Interviewer: Which surface of the target does the binder cover?

Designer: A face made mostly of beta strands, with some adjoining loops, on a DUF3224 domain-containing protein from Actinomycetes. Every structure and outcome here comes from computation, with no assay behind it.

Interviewer: The target sequence is: MKATGTIEVKSWDEKTWDGRSYKEVEGRKLTEAHVQFGYAGDVSGVGSCRYLMYYGDDVAWTTAIEEITTDEGTLVLRHVGAYRSSVEAVIEIVDGTGKYLNARGAVTVNWAEDGSGTYTLEYEV

The starting minibinder, 64 residues long, is: SPEVERLKEKVRELLKQVKPQYREPLEMLFKPIVKFYKEGYPADKTIYFLNLLIGALEFQIKRQ

Each variant is compared with the baseline, the best design so far. What does Y41→S do in the binder's loop?

Designer: The starting design has no reliable pose, so Y41 has no contacts to report. The predicted effect is neutral. The binder's placement remains uncertain, and Y41 stays.

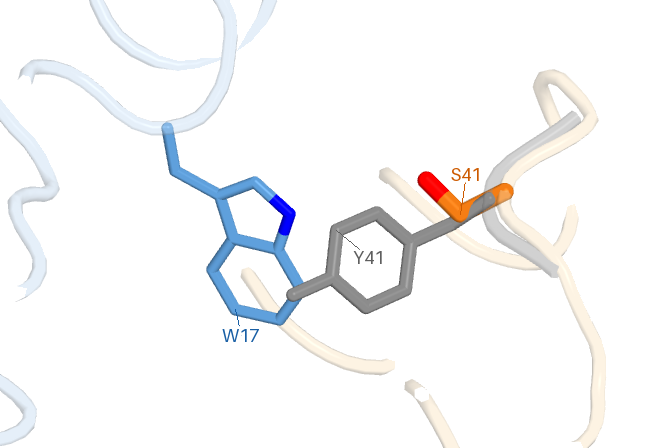
Y41→S near target W17, with the old binder laid onto the new pose, the old side chain gray, the new one orange and the target blue. Throughout, dashed lines are the polar contacts of just the one model drawn; a bond that most other predictions lack is treated as absent in the text.

Interviewer: What about L29→F, in helix 2?

Designer: L29 has no assignable partners either. The edit is disfavored by the calculation and dropped. With neither design docked convincingly, contacts cannot explain why.

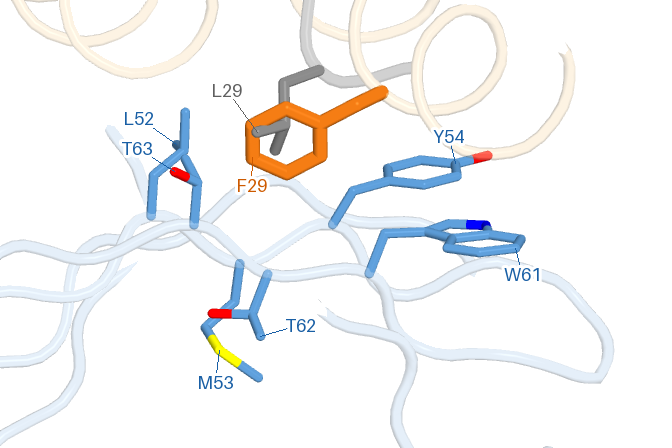
L29→F beside target L52, M53, Y54, W61, T62 and T63.

Interviewer: And A56→F, in helix 3?

Designer: The alanine's contacts are likewise undefined. This edit is expected to enhance affinity greatly, and the variant becomes the baseline. The binder now takes a definite pose, with F56 against target R50, L52, T63, A64 and I65. The ring probably anchors it by covering a largely nonpolar patch that a methyl group cannot fill.

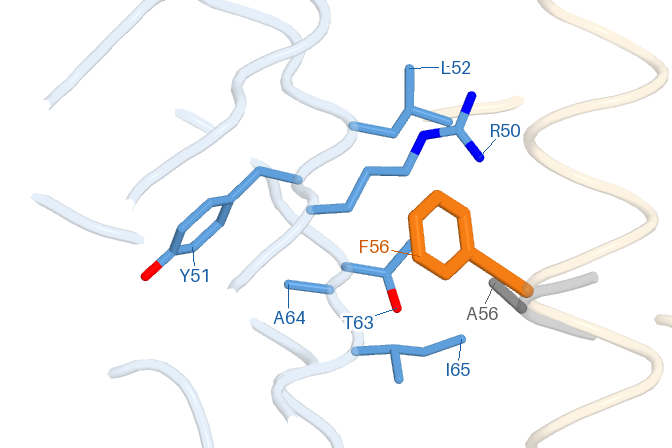
A56→F with target R50, Y51, L52, T63, A64 and I65.

Interviewer: How does F36→Y fare in helix 2?

Designer: F36 rests on target R28, K29 and L30. Predicted affinity is about the same, so F36 stays. Of those partners, tyrosine keeps only L30, which suggests that this nonpolar contact is the useful one.

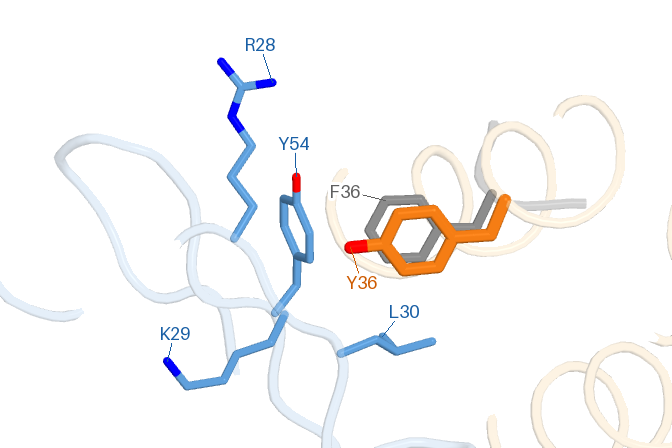
F36→Y near target R28, K29, L30 and Y54.

Interviewer: What happens with L26→V, on the same helix?

Designer: L26 touches target T63 and V80. The predicted effect is strongly negative. Valine finds no stable partner, the pose shifts, and binder Y22 loses target R78, V80 and E92, though new contacts form elsewhere. Valine is probably too short to reach, and its branching suits a helix less well.

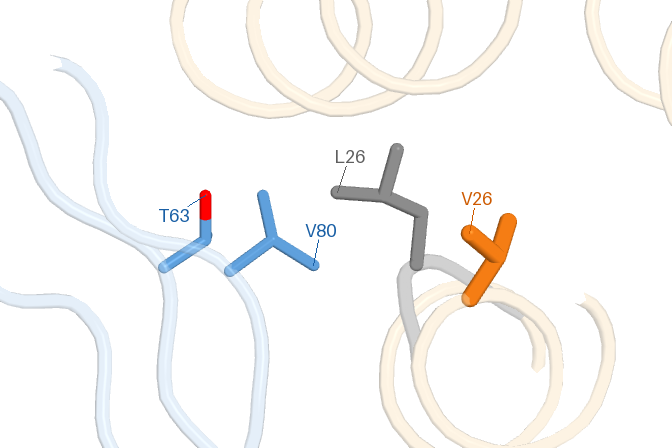
L26→V beside target T63 and V80.

Interviewer: And F56→R?

Designer: F56 covers target R50, L52, T63, A64 and I65. The calculation heavily disfavors arginine, and the binder no longer has a dependable pose. A positive charge likely fits poorly on a nonpolar patch bordered by target R50.

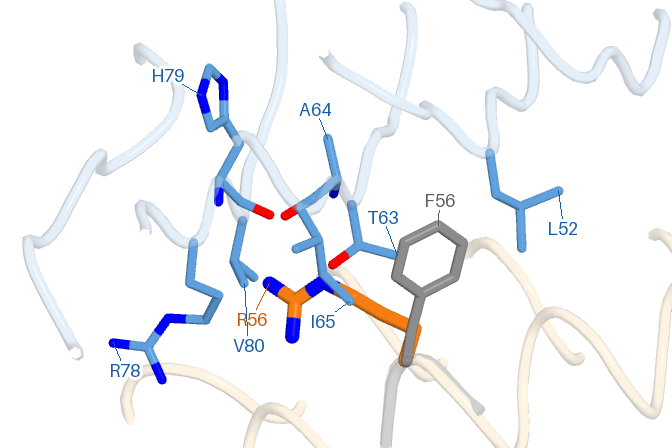
F56→R, laid onto the earlier design's pose, with target L52, T63, A64, I65 and R78.

Interviewer: What does F59→V do in helix 3?

Designer: F59 lies across target I65, V76 and V94. The edit is expected to reduce affinity. Valine reaches only I65, and binder R63 comes close to the similarly charged target R104. Lost hydrophobic coverage is the likely cost, perhaps with some repulsion.

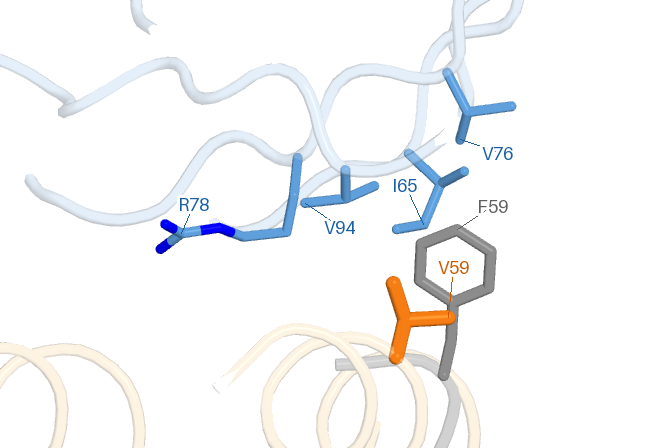
F59→V among target I65, V76, R78 and V94.

Interviewer: How about the binder's L52→N, also in helix 3?

Designer: That leucine sits against target E32, R50 and the target's own L52. The predicted effect is large and negative. Asparagine forms a hydrogen bond to target R50 but gives up the packing, and the bond apparently cannot compensate.

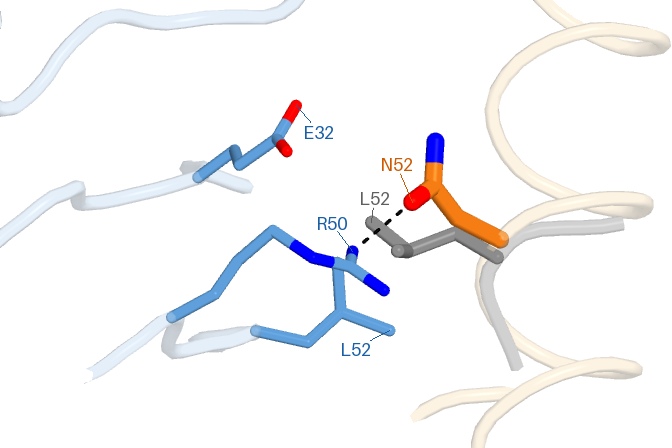
Binder L52→N with target E32, R50 and L52.

Interviewer: And Y22→L, in helix 2?

Designer: Y22 leans on target R78 and V80 and hydrogen-bonds to target E92. The calculation has no real preference, so Y22 remains. Leucine keeps the packing without the bond, which suggests the bond is dispensable in this baseline.

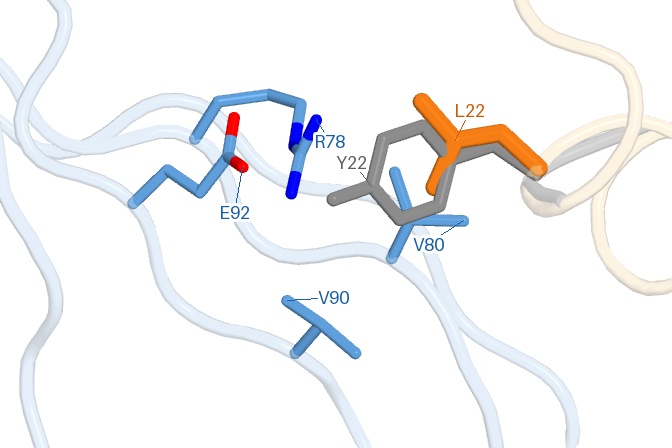
Y22→L near target R78, V80, V90 and E92.

Interviewer: What comes of Q60→N, in helix 3?

Designer: Q60 lies against target R78. Little change in affinity is expected, and Q60 is kept. The shorter amide still reaches that arginine, so it seems to do the same job.

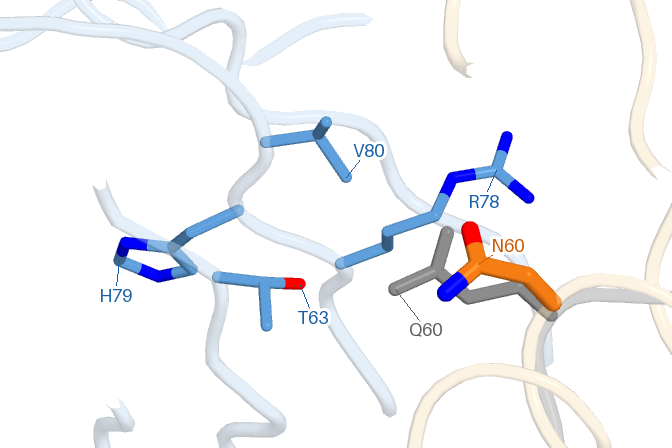
Q60→N with target T63, R78, H79 and V80.

Interviewer: What about F36→W?

Designer: F36 contacts target R28, K29 and L30. Tryptophan is disfavored by the calculation. It trades target K29 for Y54, while binder F49 loses target T31. Since tyrosine is tolerated, the bulkier double ring may be unsettling the neighboring packing.

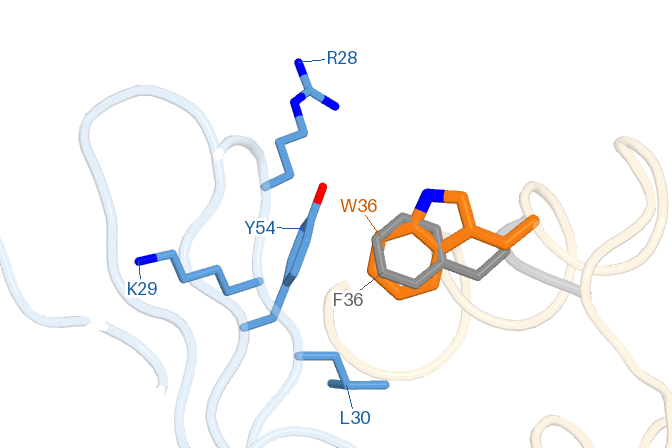
F36→W beside target R28, K29, L30 and Y54.

Interviewer: And L26→Y?

Designer: L26 rests on target T63 and V80. The predicted effect is positive, and this variant, which also carries F56, becomes the baseline. Tyrosine keeps both contacts and adds a hydrogen bond to target T63. Binder R63 gains a backbone hydrogen bond with target R78, and binder Y22 exchanges packing on target V80 for E92. Given the valine result, reach probably matters here, with the hydroxyl adding a polar attachment.

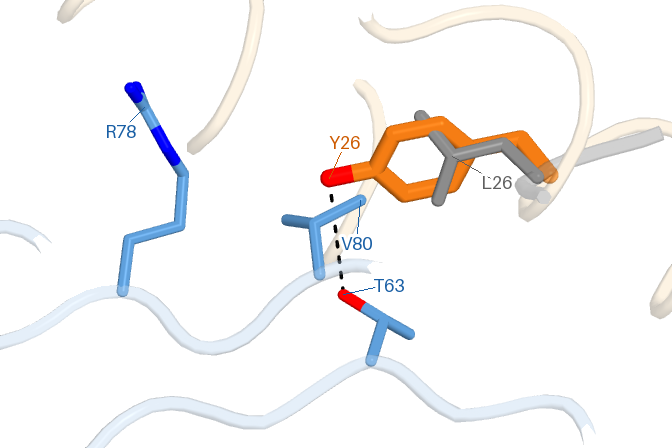
L26→Y with target T63, R78 and V80.

Interviewer: How does Q60→K fare?

Designer: In this baseline, Q60 both touches and hydrogen-bonds to target R78. Lysine is expected to reduce affinity. It still touches the arginine, but puts like charges together, and binder Y22 loses its hydrogen bonds to target R78 and E92. Repulsion is a plausible cause, as uncharged asparagine is tolerated in the earlier baseline.

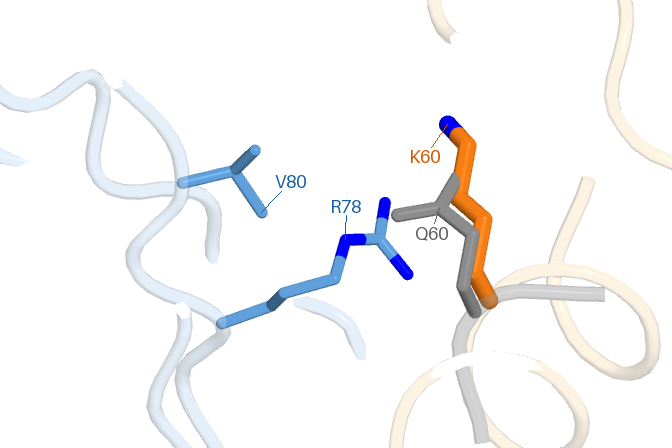
Q60→K beside target R78 and V80.

Interviewer: What does P32→G do in helix 2?

Designer: P32 sits on target Y54. The predicted effect is negligible, and proline stays. Glycine only grazes that tyrosine, but binder F36 now reaches it and binder K35 meets target R28, which may offset the loss.

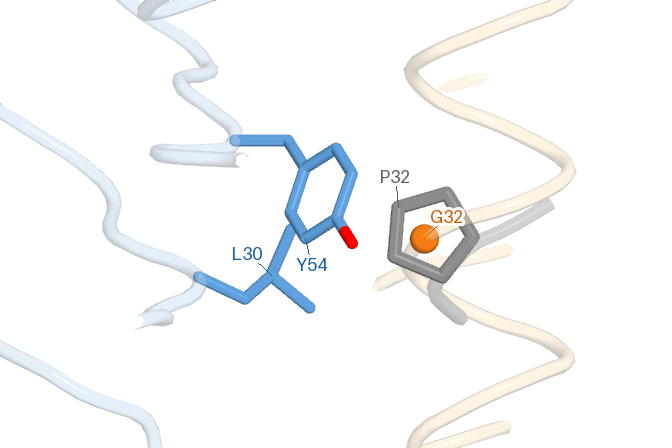
P32→G near target L30 and Y54.

Interviewer: And L29→F, on the present baseline?

Designer: L29 now nestles among target L52, M53, Y54, W61, T62 and T63. The calculation strongly disfavors the edit. Phenylalanine has the same neighbors, yet the hydrogen bonds from binder Y22 to target R78 and binder Y26 to target T63 disappear, and binder L52 leaves target R50. The ring is probably too large for the space and displaces its surroundings.

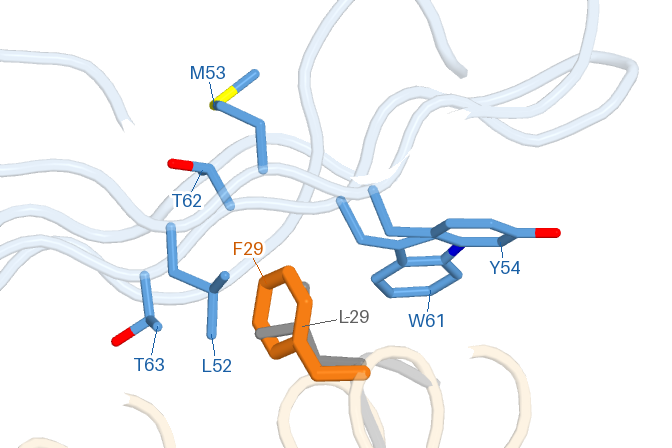
L29→F among target L52, M53, Y54, W61, T62 and T63.

Interviewer: What about M28→E, next to it?

Designer: M28 lies along target W61. Affinity is expected to hold about level, so methionine remains. Glutamate touches the same ring, presumably with its carbon stem while the charge stays in water.

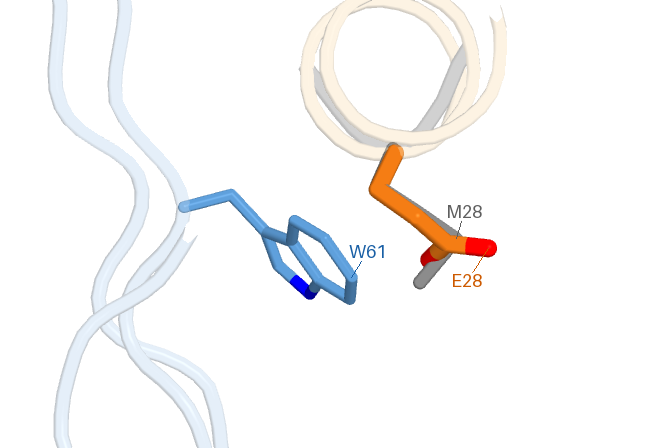
M28→E beside target W61.

Interviewer: And R63→L, at the end of helix 3?

Designer: R63 has a salt bridge with target D95, a backbone hydrogen bond with target R78 and a contact with target V94. The edit is neither favored nor disfavored by the calculation, and R63 stays. Leucine rests on target R78 and V94 without either polar link. Those links may add little, or the new packing may replace them.

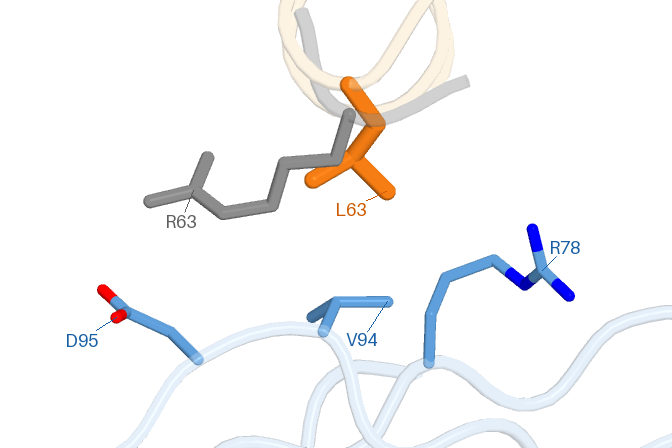
R63→L with target R78, V94 and D95.

Interviewer: What happens with Y48→F, earlier in that helix?

Designer: Y48 hydrogen-bonds to target E32 and R50, and also lies against E32. The edit is expected to reduce affinity sharply. Phenylalanine keeps the packing but loses both bonds, and binder Y22 and Y26 lose their bonds to target R78 and T63, respectively. Only the hydroxyl is removed, so it likely helps position the whole binder.

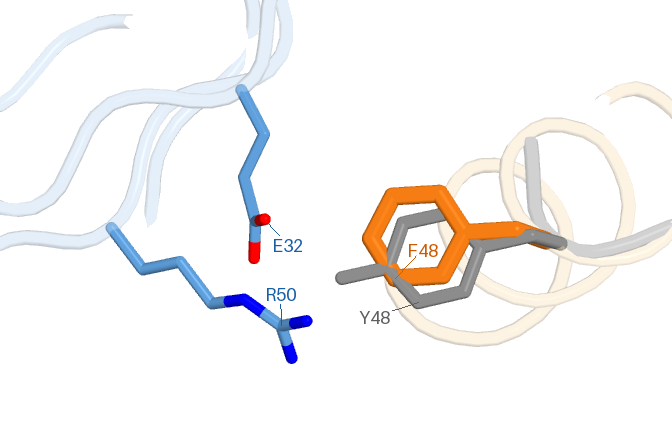
Y48→F beside target E32 and R50.

Interviewer: How about F56→N?

Designer: Here F56 covers target L52, T63, A64 and I65. The predicted effect is negative. Asparagine contacts only target T63, forming a hydrogen bond there while binder Y26 loses its own. Like alanine and arginine, it apparently cannot supply the broad nonpolar face this patch suits.

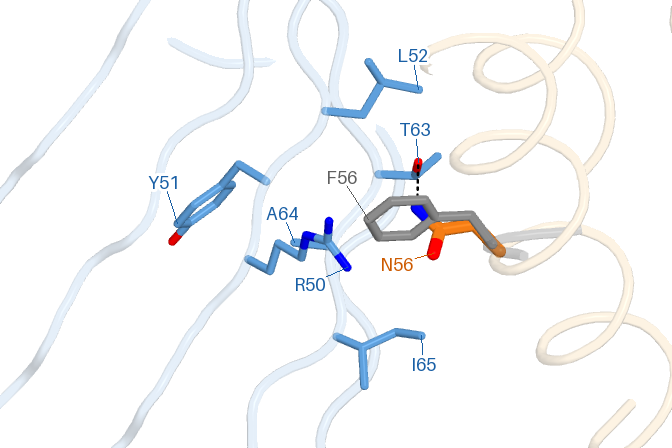
F56→N with target R50, Y51, L52, T63, A64 and I65.

Interviewer: Which design ranks best overall?

Designer: The one carrying A56→F and L26→Y. The calculation favors it far above the start, and its interface is modelled with confidence, although whether it really binds is unknown. Its sequence is: SPEVERLKEKVRELLKQVKPQYREPYEMLFKPIVKFYKEGYPADKTIYFLNLLIGFLEFQIKRQ

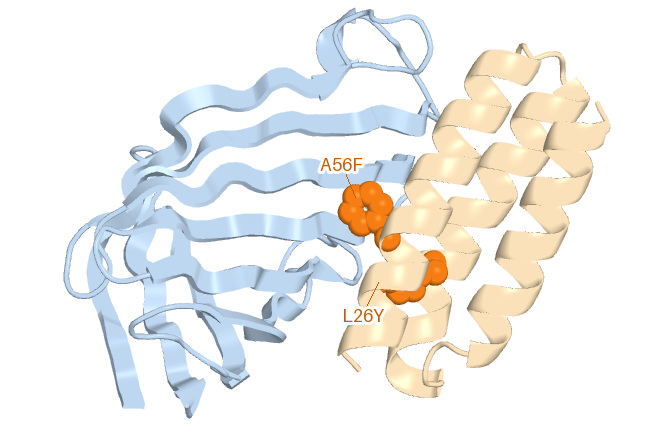
The final complex, with the target pale blue, the binder pale orange and the side chains from A56→F and L26→Y as orange spheres.

Interviewer: What does this target want from a binder?

Designer: The predictions favor a well-fitted hydrophobic core laid across the strands by helices 2 and 3. That means phenylalanine at binder position 56 over target L52, T63, A64 and I65, another at 59 over target I65, V76 and V94, and leucines at binder positions 29 and 52. A single aromatic ring suits binder position 36, against target L30.

They also favor tyrosines where a hydroxyl finds a partner beside that core: binder Y48 with target E32 and R50, and binder Y26 with target T63. Binder positions 22, 28, 32 and 63 each tolerate the substitution tried, so not every modelled contact appears essential.

The changes to avoid, by these predictions, are shorter side chains at binder positions 26 and 59, small polar ones at 52 and 56, extra bulk at 29 and 36, loss of the hydroxyl at 48, and positive charge at 56 or at 60, which faces target R78.